Target, a pyridoxamine 5'-phosphate oxidase family protein from Haloarculaceae: MRELSDEAVVEILTENGIGVLALSSPTGNPYPIPVAFGYDPASDSLAFHLSESDGSRKHRALRADANVGFTVYEETEPRSVWRSVIVTGTLVETTYSDVEPALASLASNTQFAPNPVSWDDTSTTTPYELRIDDWSGREFRVG

Starting minibinder, 93 residues: GLYRSLVIIANKTRQRLVYFRPFYYDVDSVAEATRRAADDGVRELRELKGIKRYSYVGEPRTRTGNGAVHYAFDIRDQNGTEYLIVIVTKRIN

The predicted pose of the binder on its target:
């Protein structure tokens, strides 16, 4: 197992579109949720599209504490190399104009993801940006 | 060749994602697929939101990333509502 360079971390974030956000809850229990994401290295923008329904647990957690963790992992060559990235920072609500490049990256990388969008205007679907405080990457090889 | 164009549309005024679908085109270039997807995306948006008139706002943005062409532009409808349209086109055969 070895530590990845920043260039490798950027590669992983750019080439993937699904990861896990780790949220804090008001009770202190961790709350991980799978999410679609996009990353644009030119603007260093890491963006998420999050929806809310029924005062969702994720929305309540973010209102209580915007500090989050985020992780992505990938497997190259079946079961021979695993790589992962952990990002920590603050998740903040933003605008689609501000994250347009990351949104394009999200779309490019999640072509098989289910459509999360309601087609009416009552849907509460808003863009978020993770203001990155730190990241690290690791690689594990079998054999 | 066969191209897939993902069409993403957000209502910038209300900050809501209103459309996210793929289209497929058997055309001669990524540019032609992108042009058709932009036209189809605007048509879909107009039908969904009852837009009678619209204008383009600012300049379109084009770039390449992850083996795809990203094309983004903005429109404003008759009520002053602004939309962002993002097209991501990639050859898939």
């Amino acid at each position: 197992m070895r530590e990845l360079s920043d260039e490798a971390v950027v590669e992983i974030l750019t080439e993937n579109g699904i990861g896990v956000l780790a949220l804090s809850s008001p009770t202190g229990n961790p709350y991980p949720i799978p999410v679609a994401f996009g990353y644009d290295p030119a603007s260093d923008s890491l963006a998420f599209h999050l929806s809310e329904s029924d005062g969702s647990r994720k929305h309540r957690a973010l209102r209580a504490d915007a500090n989050v963790g985020f992780t992505v992992y990938e497997e190259t060559e079946p079961r021979s190399v695993w790589r992962s990235v952990i990002v920590t920072g603050t998740l903040v609500e933003t605008t689609y104009s501000d994250v347009e490049p990351a949104l394009a990256s999200l779309a490019s990388n999640t072509q098989f993801a289910p459509n999360p969008v309601s087609w009416d205007d009552t849907s509460t679907t808003t863009p978020y940006e993770l203001r990155i405080d730190d990241w690290s990457g690791r690689e594990f090889r079998v054999g | 060749g066969l191209y897939r164009s993902l069409v993403i549309i957000a209502n910038k005024t209300r900050q809501r994602l209103v459309y996210f679908r793929p289209f497929y085109y058997d055309v001669d270039s990524v540019a032609e697929a992108t042009r058709r997807a932009a036209d189809d995306g605007v048509r879909e948006l107009r039908e969904l939101k009852g837009i009678k008139r619209y204008s383009y706002v600012g300049e379109p943005r084009t770039r390449t990333g992850n083996g795809a062409v990203h094309y983004a532009f903005d429109i404003r409808d008759q009520n002053g509502t602004e939309y962002l349209i993002v097209i991501v086109t990639k050859r898939i055969n």

The site centres on a helical stretch of the target, from Tyr96 to Ser108. The binder's strands lie across it, meeting the ring of Tyr96, the acidic Glu100 and a nonpolar patch formed by Leu103, Ala104 and Ala107. The target's Asp40, His49 and the segment around Ser123 extend the site.

All structures here are computed, as is the direction of each change in binding, and none has been checked by experiment. Each mutant is compared with its parent, the best binder up to that point.

## Val86 to Ile

Predicted affinity rises when Val86 is changed to Ile. On the binder's sixth strand, valine rests against the target's Ala104, while isoleucine, one carbon larger, also reaches Glu100. Elsewhere, binder Leu17 gains a main-chain hydrogen bond with target Thr125, so the benefit may not be purely local. Ile86 is carried forward.

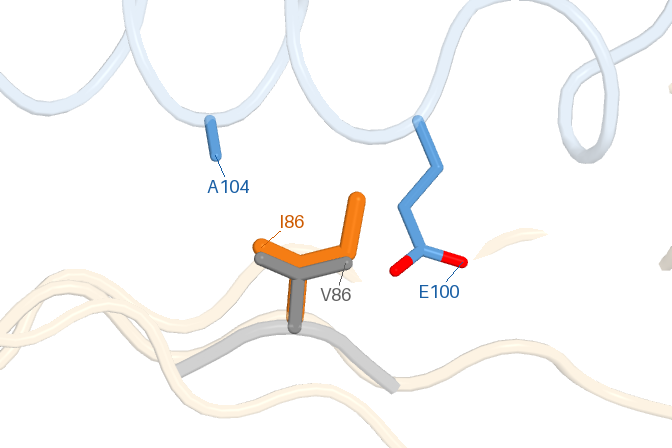
Val86 to Ile, with the old side chain in gray, the new one in orange, and target Glu100 and Ala104 in blue. Dashes in these pictures mark polar contacts in a single prediction; the discussion ignores those that don't recur across predictions.

## Ala72 to Thr

With Ala72 to Thr, predicted affinity falls. Both side chains lie against the target's Glu100 from the fifth strand, so the contacts do not explain the loss. A branched residue may fit less comfortably here. Alanine stays.

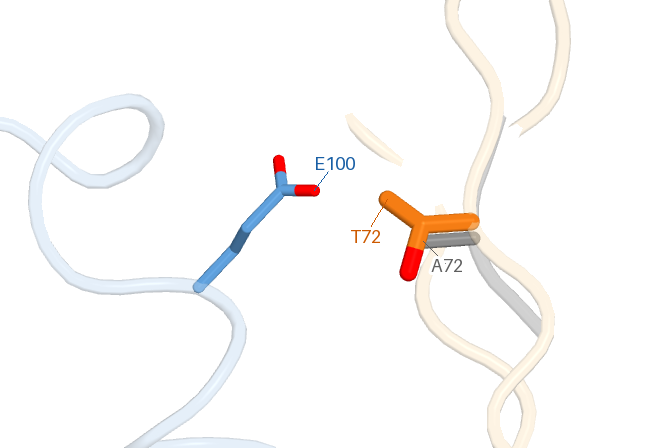
Ala72 to Thr beside target Glu100.

## Gln15 to Met

Changing Gln15 to Met makes predicted affinity fall sharply. This second-strand glutamine touches the target's Thr95 and hydrogen-bonds to the backbone of Tyr96. The mutant cannot be placed reliably on the target, perhaps because methionine, though similar in length, lacks the amide that makes this bond. Glutamine is retained.

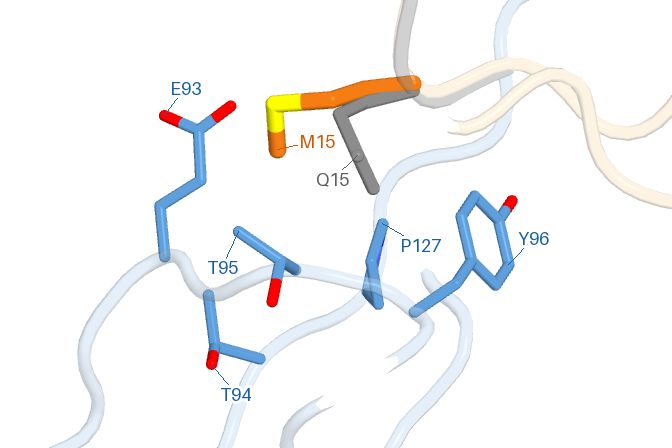
Gln15 to Met, with target residues including Thr95 and Tyr96.

## Arg16 to Gly

Arg16 to Gly brings a large fall in predicted affinity. From the second strand, arginine forms a salt bridge with target Glu52 and lies against Thr124 and Thr126. Glycine only grazes the target, and binder Leu17 loses its main-chain bond to target Thr125. Lost packing and a more flexible strand may both contribute. The parent is unchanged.

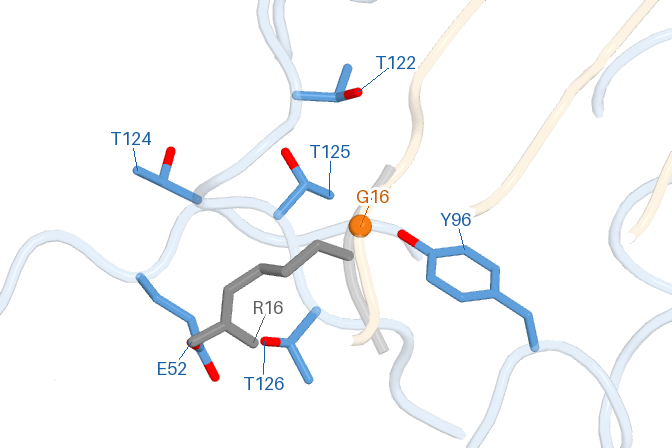
Arg16 to Gly, with target residues including Glu52, Thr124 and Thr126.

## Arg16 to Asn

When Arg16 is changed to Asn, predicted affinity falls. Asparagine keeps none of arginine's contacts and merely brushes target Tyr96, while binder Leu17 loses both its bond and its packing with target Thr125. A short polar side chain seems unable to hold this edge of the interface, and arginine remains.

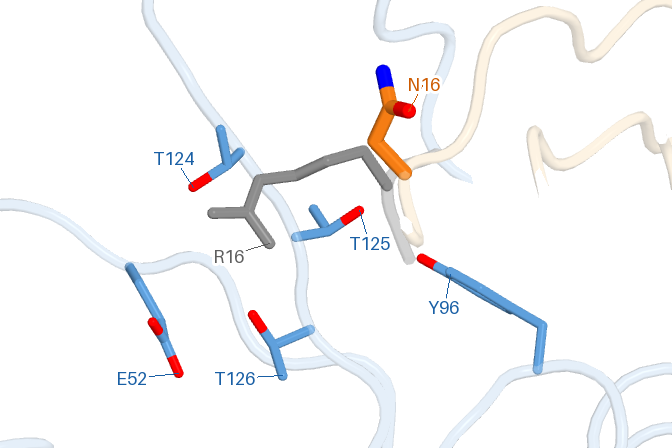
Arg16 to Asn near target Glu52, Tyr96 and Thr124 through Thr126.

## Leu6 to Asn

Leu6 to Asn produces a large rise in predicted affinity. Leucine, on the first strand, simply rests on the target's Ala107. Asparagine keeps that contact and adds hydrogen bonds to the target backbone at Ala107 and Thr110, while binder Ile8 gains packing against target His49 and Leu103. The amide probably helps by pairing with main-chain groups that a hydrocarbon cannot satisfy. This mutant becomes the parent.

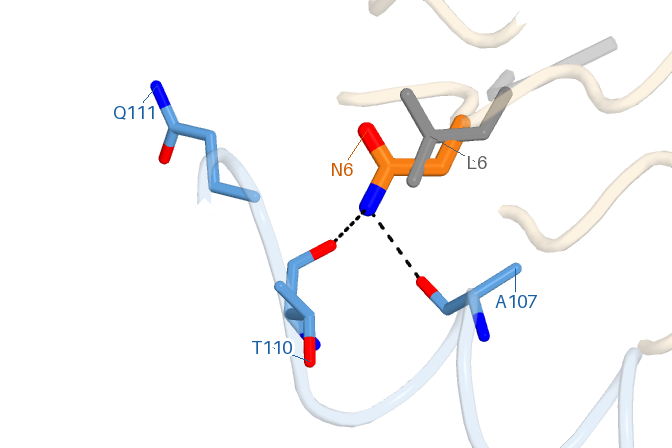
Leu6 to Asn beside target Ala107, Thr110 and Gln111.

## Positions 12, 84 and 86

Lys12 to Glu, Leu84 to Gly and Ile86 to Val together make predicted affinity fall steeply. In the parent, Lys12 skims target Ser97 from a loop, and Leu84 and Ile86 between them cover target Tyr96, Glu100 and Ala104. No trustworthy complex emerges for the mutant. Thinner packing on the sixth strand is a plausible cause, but the effects cannot be separated, and none of the mutations is kept.

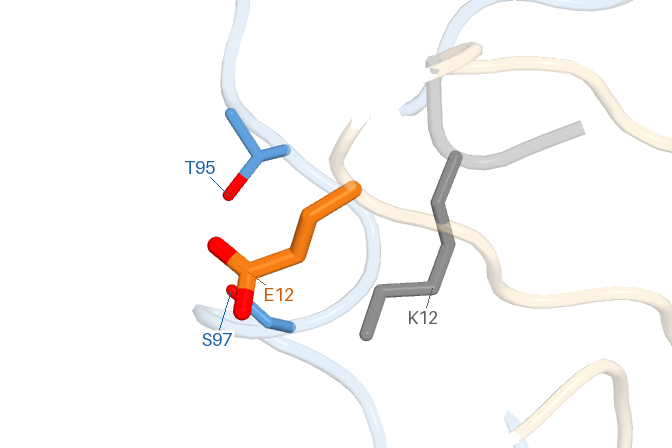
Lys12 to Glu near target Thr95 and Ser97.

## Positions 10, 12 and 72

Combining Ala10 to Val, Lys12 to His and Ala72 to Arg gives a large fall in predicted affinity. Positions 10 and 12 keep their target neighbours, Tyr96 and Ser97, and Arg72 adds a salt bridge to target Glu100. However, binder Asn6 loses its bond to target Thr110, and binder Ile8 leaves target His49 and Ala107. The added bulk may shift the binder at a cost that the salt bridge cannot repay. The parent stands.

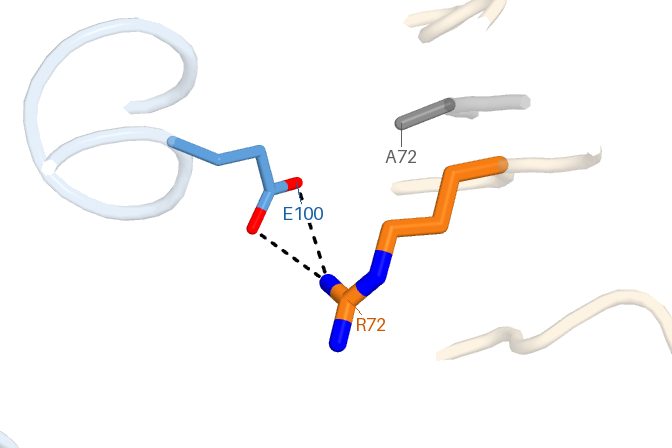
Ala72 to Arg beside target Glu100.

## Arg16 to Glu

Arg16 to Glu leaves predicted affinity about the same. In this parent, arginine bonds to the backbone of target Ser123 and touches Thr124 and Thr126. Glutamate keeps only the Thr124 contact, but unlike glycine and asparagine it preserves the bond between binder Leu17 and target Thr125. Length therefore seems to matter more than charge. Arginine is kept.

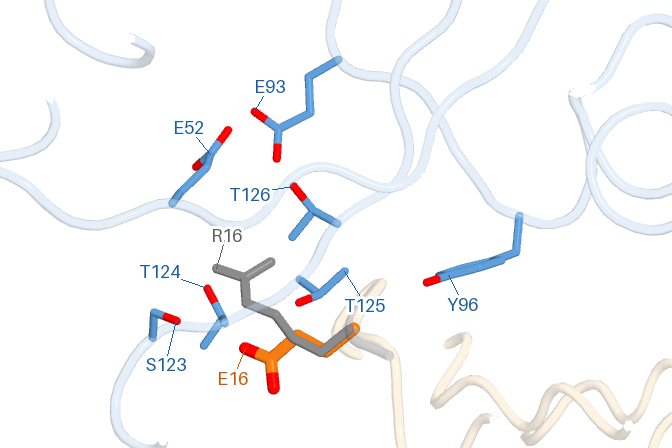
Arg16 to Glu, with target residues including Ser123, Thr124 and Thr126.

## Lys12 to Thr

Predicted affinity holds steady with Lys12 to Thr. A glancing contact with target Ser97 gives way to an equally faint one with Tyr96, suggesting that this loop position contributes little. The mutation is not adopted.

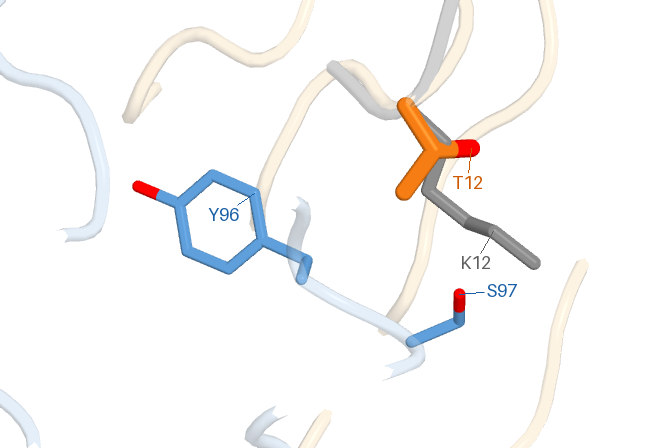
Lys12 to Thr near target Tyr96 and Ser97.

## Pro22 to Val

Changing Pro22 to Val has little effect on predicted affinity. This second-strand proline has no consistent partner, and valine only just reaches target Ala113. Nearby, binder Tyr19 meets target Pro116, and binder Phe20 trades target Leu106 for Ala113, apparently without net benefit. Proline stays.

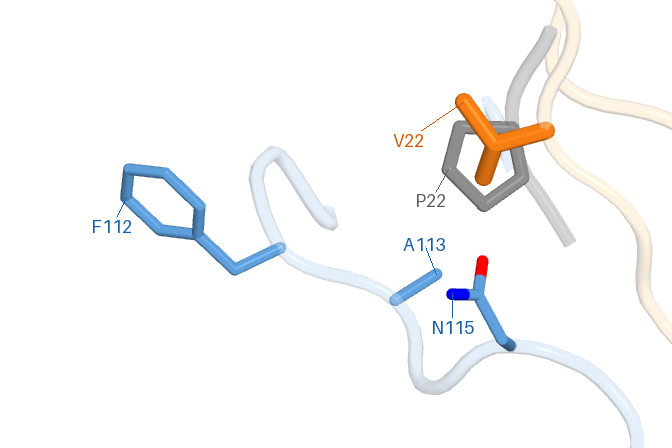
Pro22 to Val near target Phe112, Ala113 and Asn115.

## Positions 19, 65 and 88

With Tyr19 to Ser, Gly65 to Gln and Val88 to Ala, predicted affinity rises. Position 19 makes no lasting contact in either form. On the fourth strand, where glycine scarcely meets target Ser108, glutamine lies against target Thr14 and hydrogen-bonds to Ser105. On the sixth, Ala88 gives up target Ala104 but keeps Ala107 and Ser108, the last of which binder His70 now touches too. The glutamine's contacts offer one explanation, though no mutant tests it alone. All three mutations pass into the new parent.

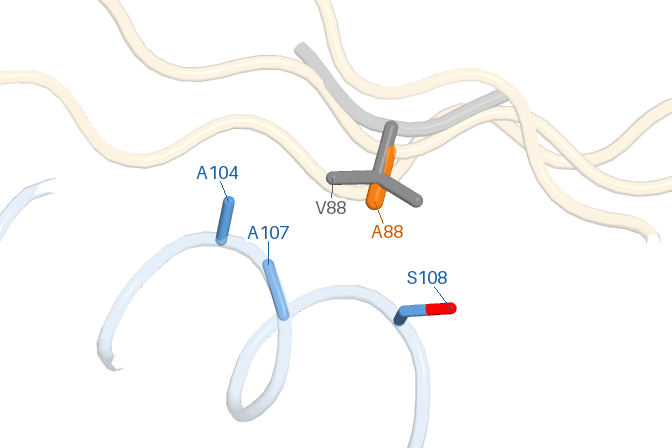
Val88 to Ala beside target Ala104, Ala107 and Ser108.

## Positions 8, 10 and 17

Ile8 to Arg, Ala10 to Thr and Leu17 to Met jointly cause a steep fall in predicted affinity. Arg8 hydrogen-bonds to target His49 but loses isoleucine's hold on Leu103 and Ala107, while Thr10 stays against target Tyr96. Met17 touches only target His49, without leucine's packing on Thr122 and Thr125 or its main-chain bonds to Tyr96 and Thr125. These losses probably outweigh the new polar contact, although no single mutation can be blamed. The set is dropped.

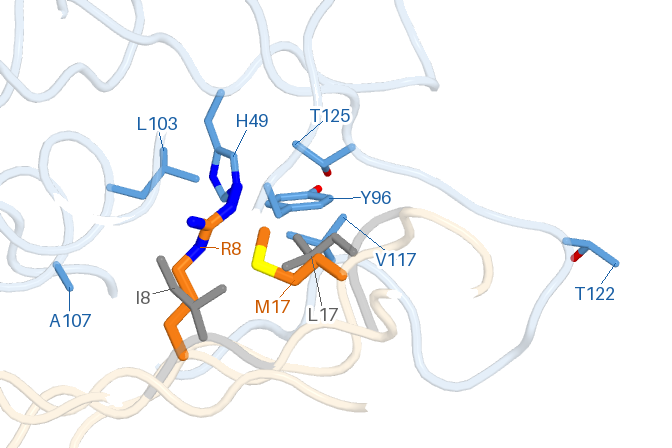
Leu17 to Met and Ile8 to Arg, with target residues including His49, Tyr96, Leu103 and Thr125.

## Arg16 to Glu in the new parent

Made in the current parent, Arg16 to Glu leaves predicted affinity essentially level. Glutamate holds target Thr124 and releases Thr126. Binder Leu17 loses touch with target Thr122 but keeps its main-chain bonds, consistent with a long side chain of either charge sufficing at position 16. Arginine remains.

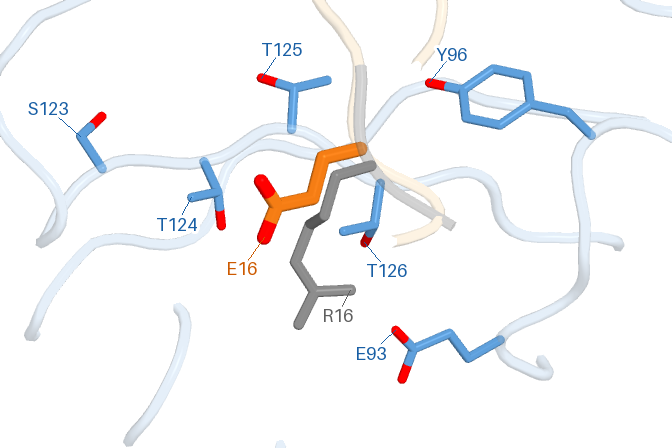
Arg16 to Glu, with target residues including Thr124, Thr125 and Thr126.

## Positions 12, 44 and 65

The mutant carrying Lys12 to Thr, Glu44 to Asp and Gln65 to Arg roughly matches its parent in predicted affinity. Position 12 exchanges a hydrogen bond to target Ser97 for packing on Tyr96, and position 44, in the binder's helix, has no regular target partner. Arg65 leaves target Thr14 and Ser105 for Pro41 and a salt bridge with Asp40, while binder Arg63 loses its hold on target Pro101. Gains and losses may cancel, and the parent is retained.

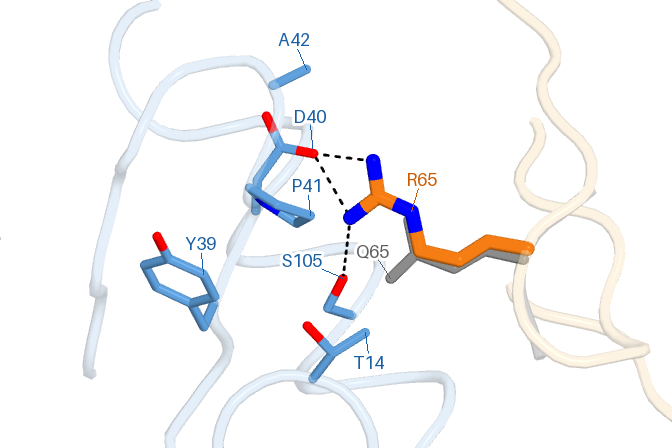
Gln65 to Arg, with target residues including Thr14, Asp40, Pro41 and Ser105.

## His70 to Phe

Predicted affinity hardly moves with His70 to Phe. From the fifth strand, both rings rest on target Ala104 and Ser108, and phenylalanine adds Ser105. The position appears to depend little on histidine's polar atoms. The mutation is set aside.

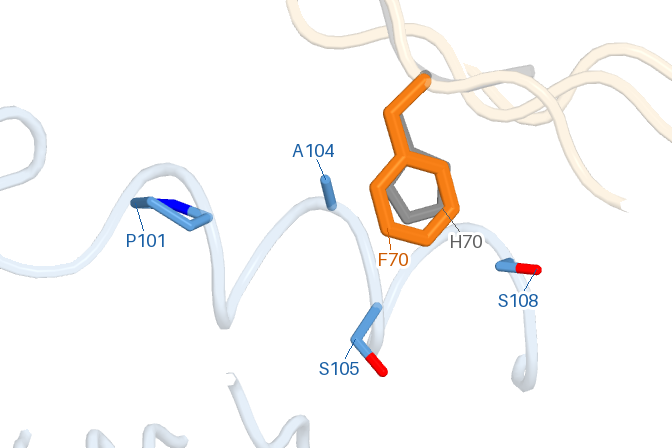
His70 to Phe near target Pro101, Ala104, Ser105 and Ser108.

## Phe20 to Gly

Phe20 to Gly makes no appreciable difference to predicted affinity. The second-strand ring covers target Leu106 and Ala107, whereas glycine only skims Val117. Contact with target Leu103 passes from binder Ile8 to Ile86. The contacts do not show why losing so large a side chain costs so little. Phenylalanine stays.

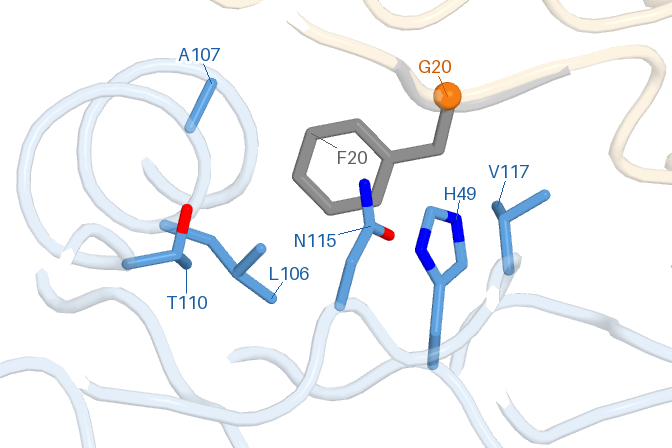
Phe20 to Gly, with target residues including Leu106, Ala107 and Val117.

## The resulting binder

The best design carries Leu6 to Asn, Tyr19 to Ser, Gly65 to Gln, Val86 to Ile and Val88 to Ala. Its predicted affinity is far above that of the starting binder, and its interface is modelled with confidence.

Final sequence: GLYRSNVIIANKTRQRLVSFRPFYYDVDSVAEATRRAADDGVRELRELKGIKRYSYVGEPRTRTQNGAVHYAFDIRDQNGTEYLIIIATKRIN

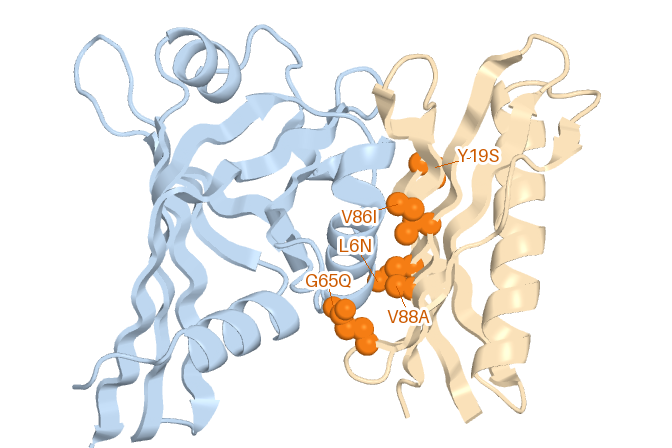
The final complex, with the target in pale blue, the binder in pale orange and the side chains that differ from the start as orange spheres.

## What the target asks of a binder

The predictions favor closely fitted packing along the target's helical stretch, supported by hydrogen bonds to its backbone. The clearest preferences are for amides at binder positions 6 and 15, Asn and Gln respectively, and for Ile86 over target Glu100 and Ala104. Position 16 favors a long side chain, Arg or Glu, which seems to steady the main-chain bond from binder Leu17 to target Thr125.

Mutants with several changes give less direct support to nonpolar Ile8, Leu17 and Leu84 in the binder, and to Gln65 together with Ser19 and Ala88. Binder positions 12, 20, 22 and 70 tolerate the single mutations tried.

The predictions argue against Met at binder position 15, Gly or Asn at 16, and enlarging Ala72. They also caution against pursuing a new salt bridge or hydrogen bond when the surrounding packing and backbone bonds are lost in exchange.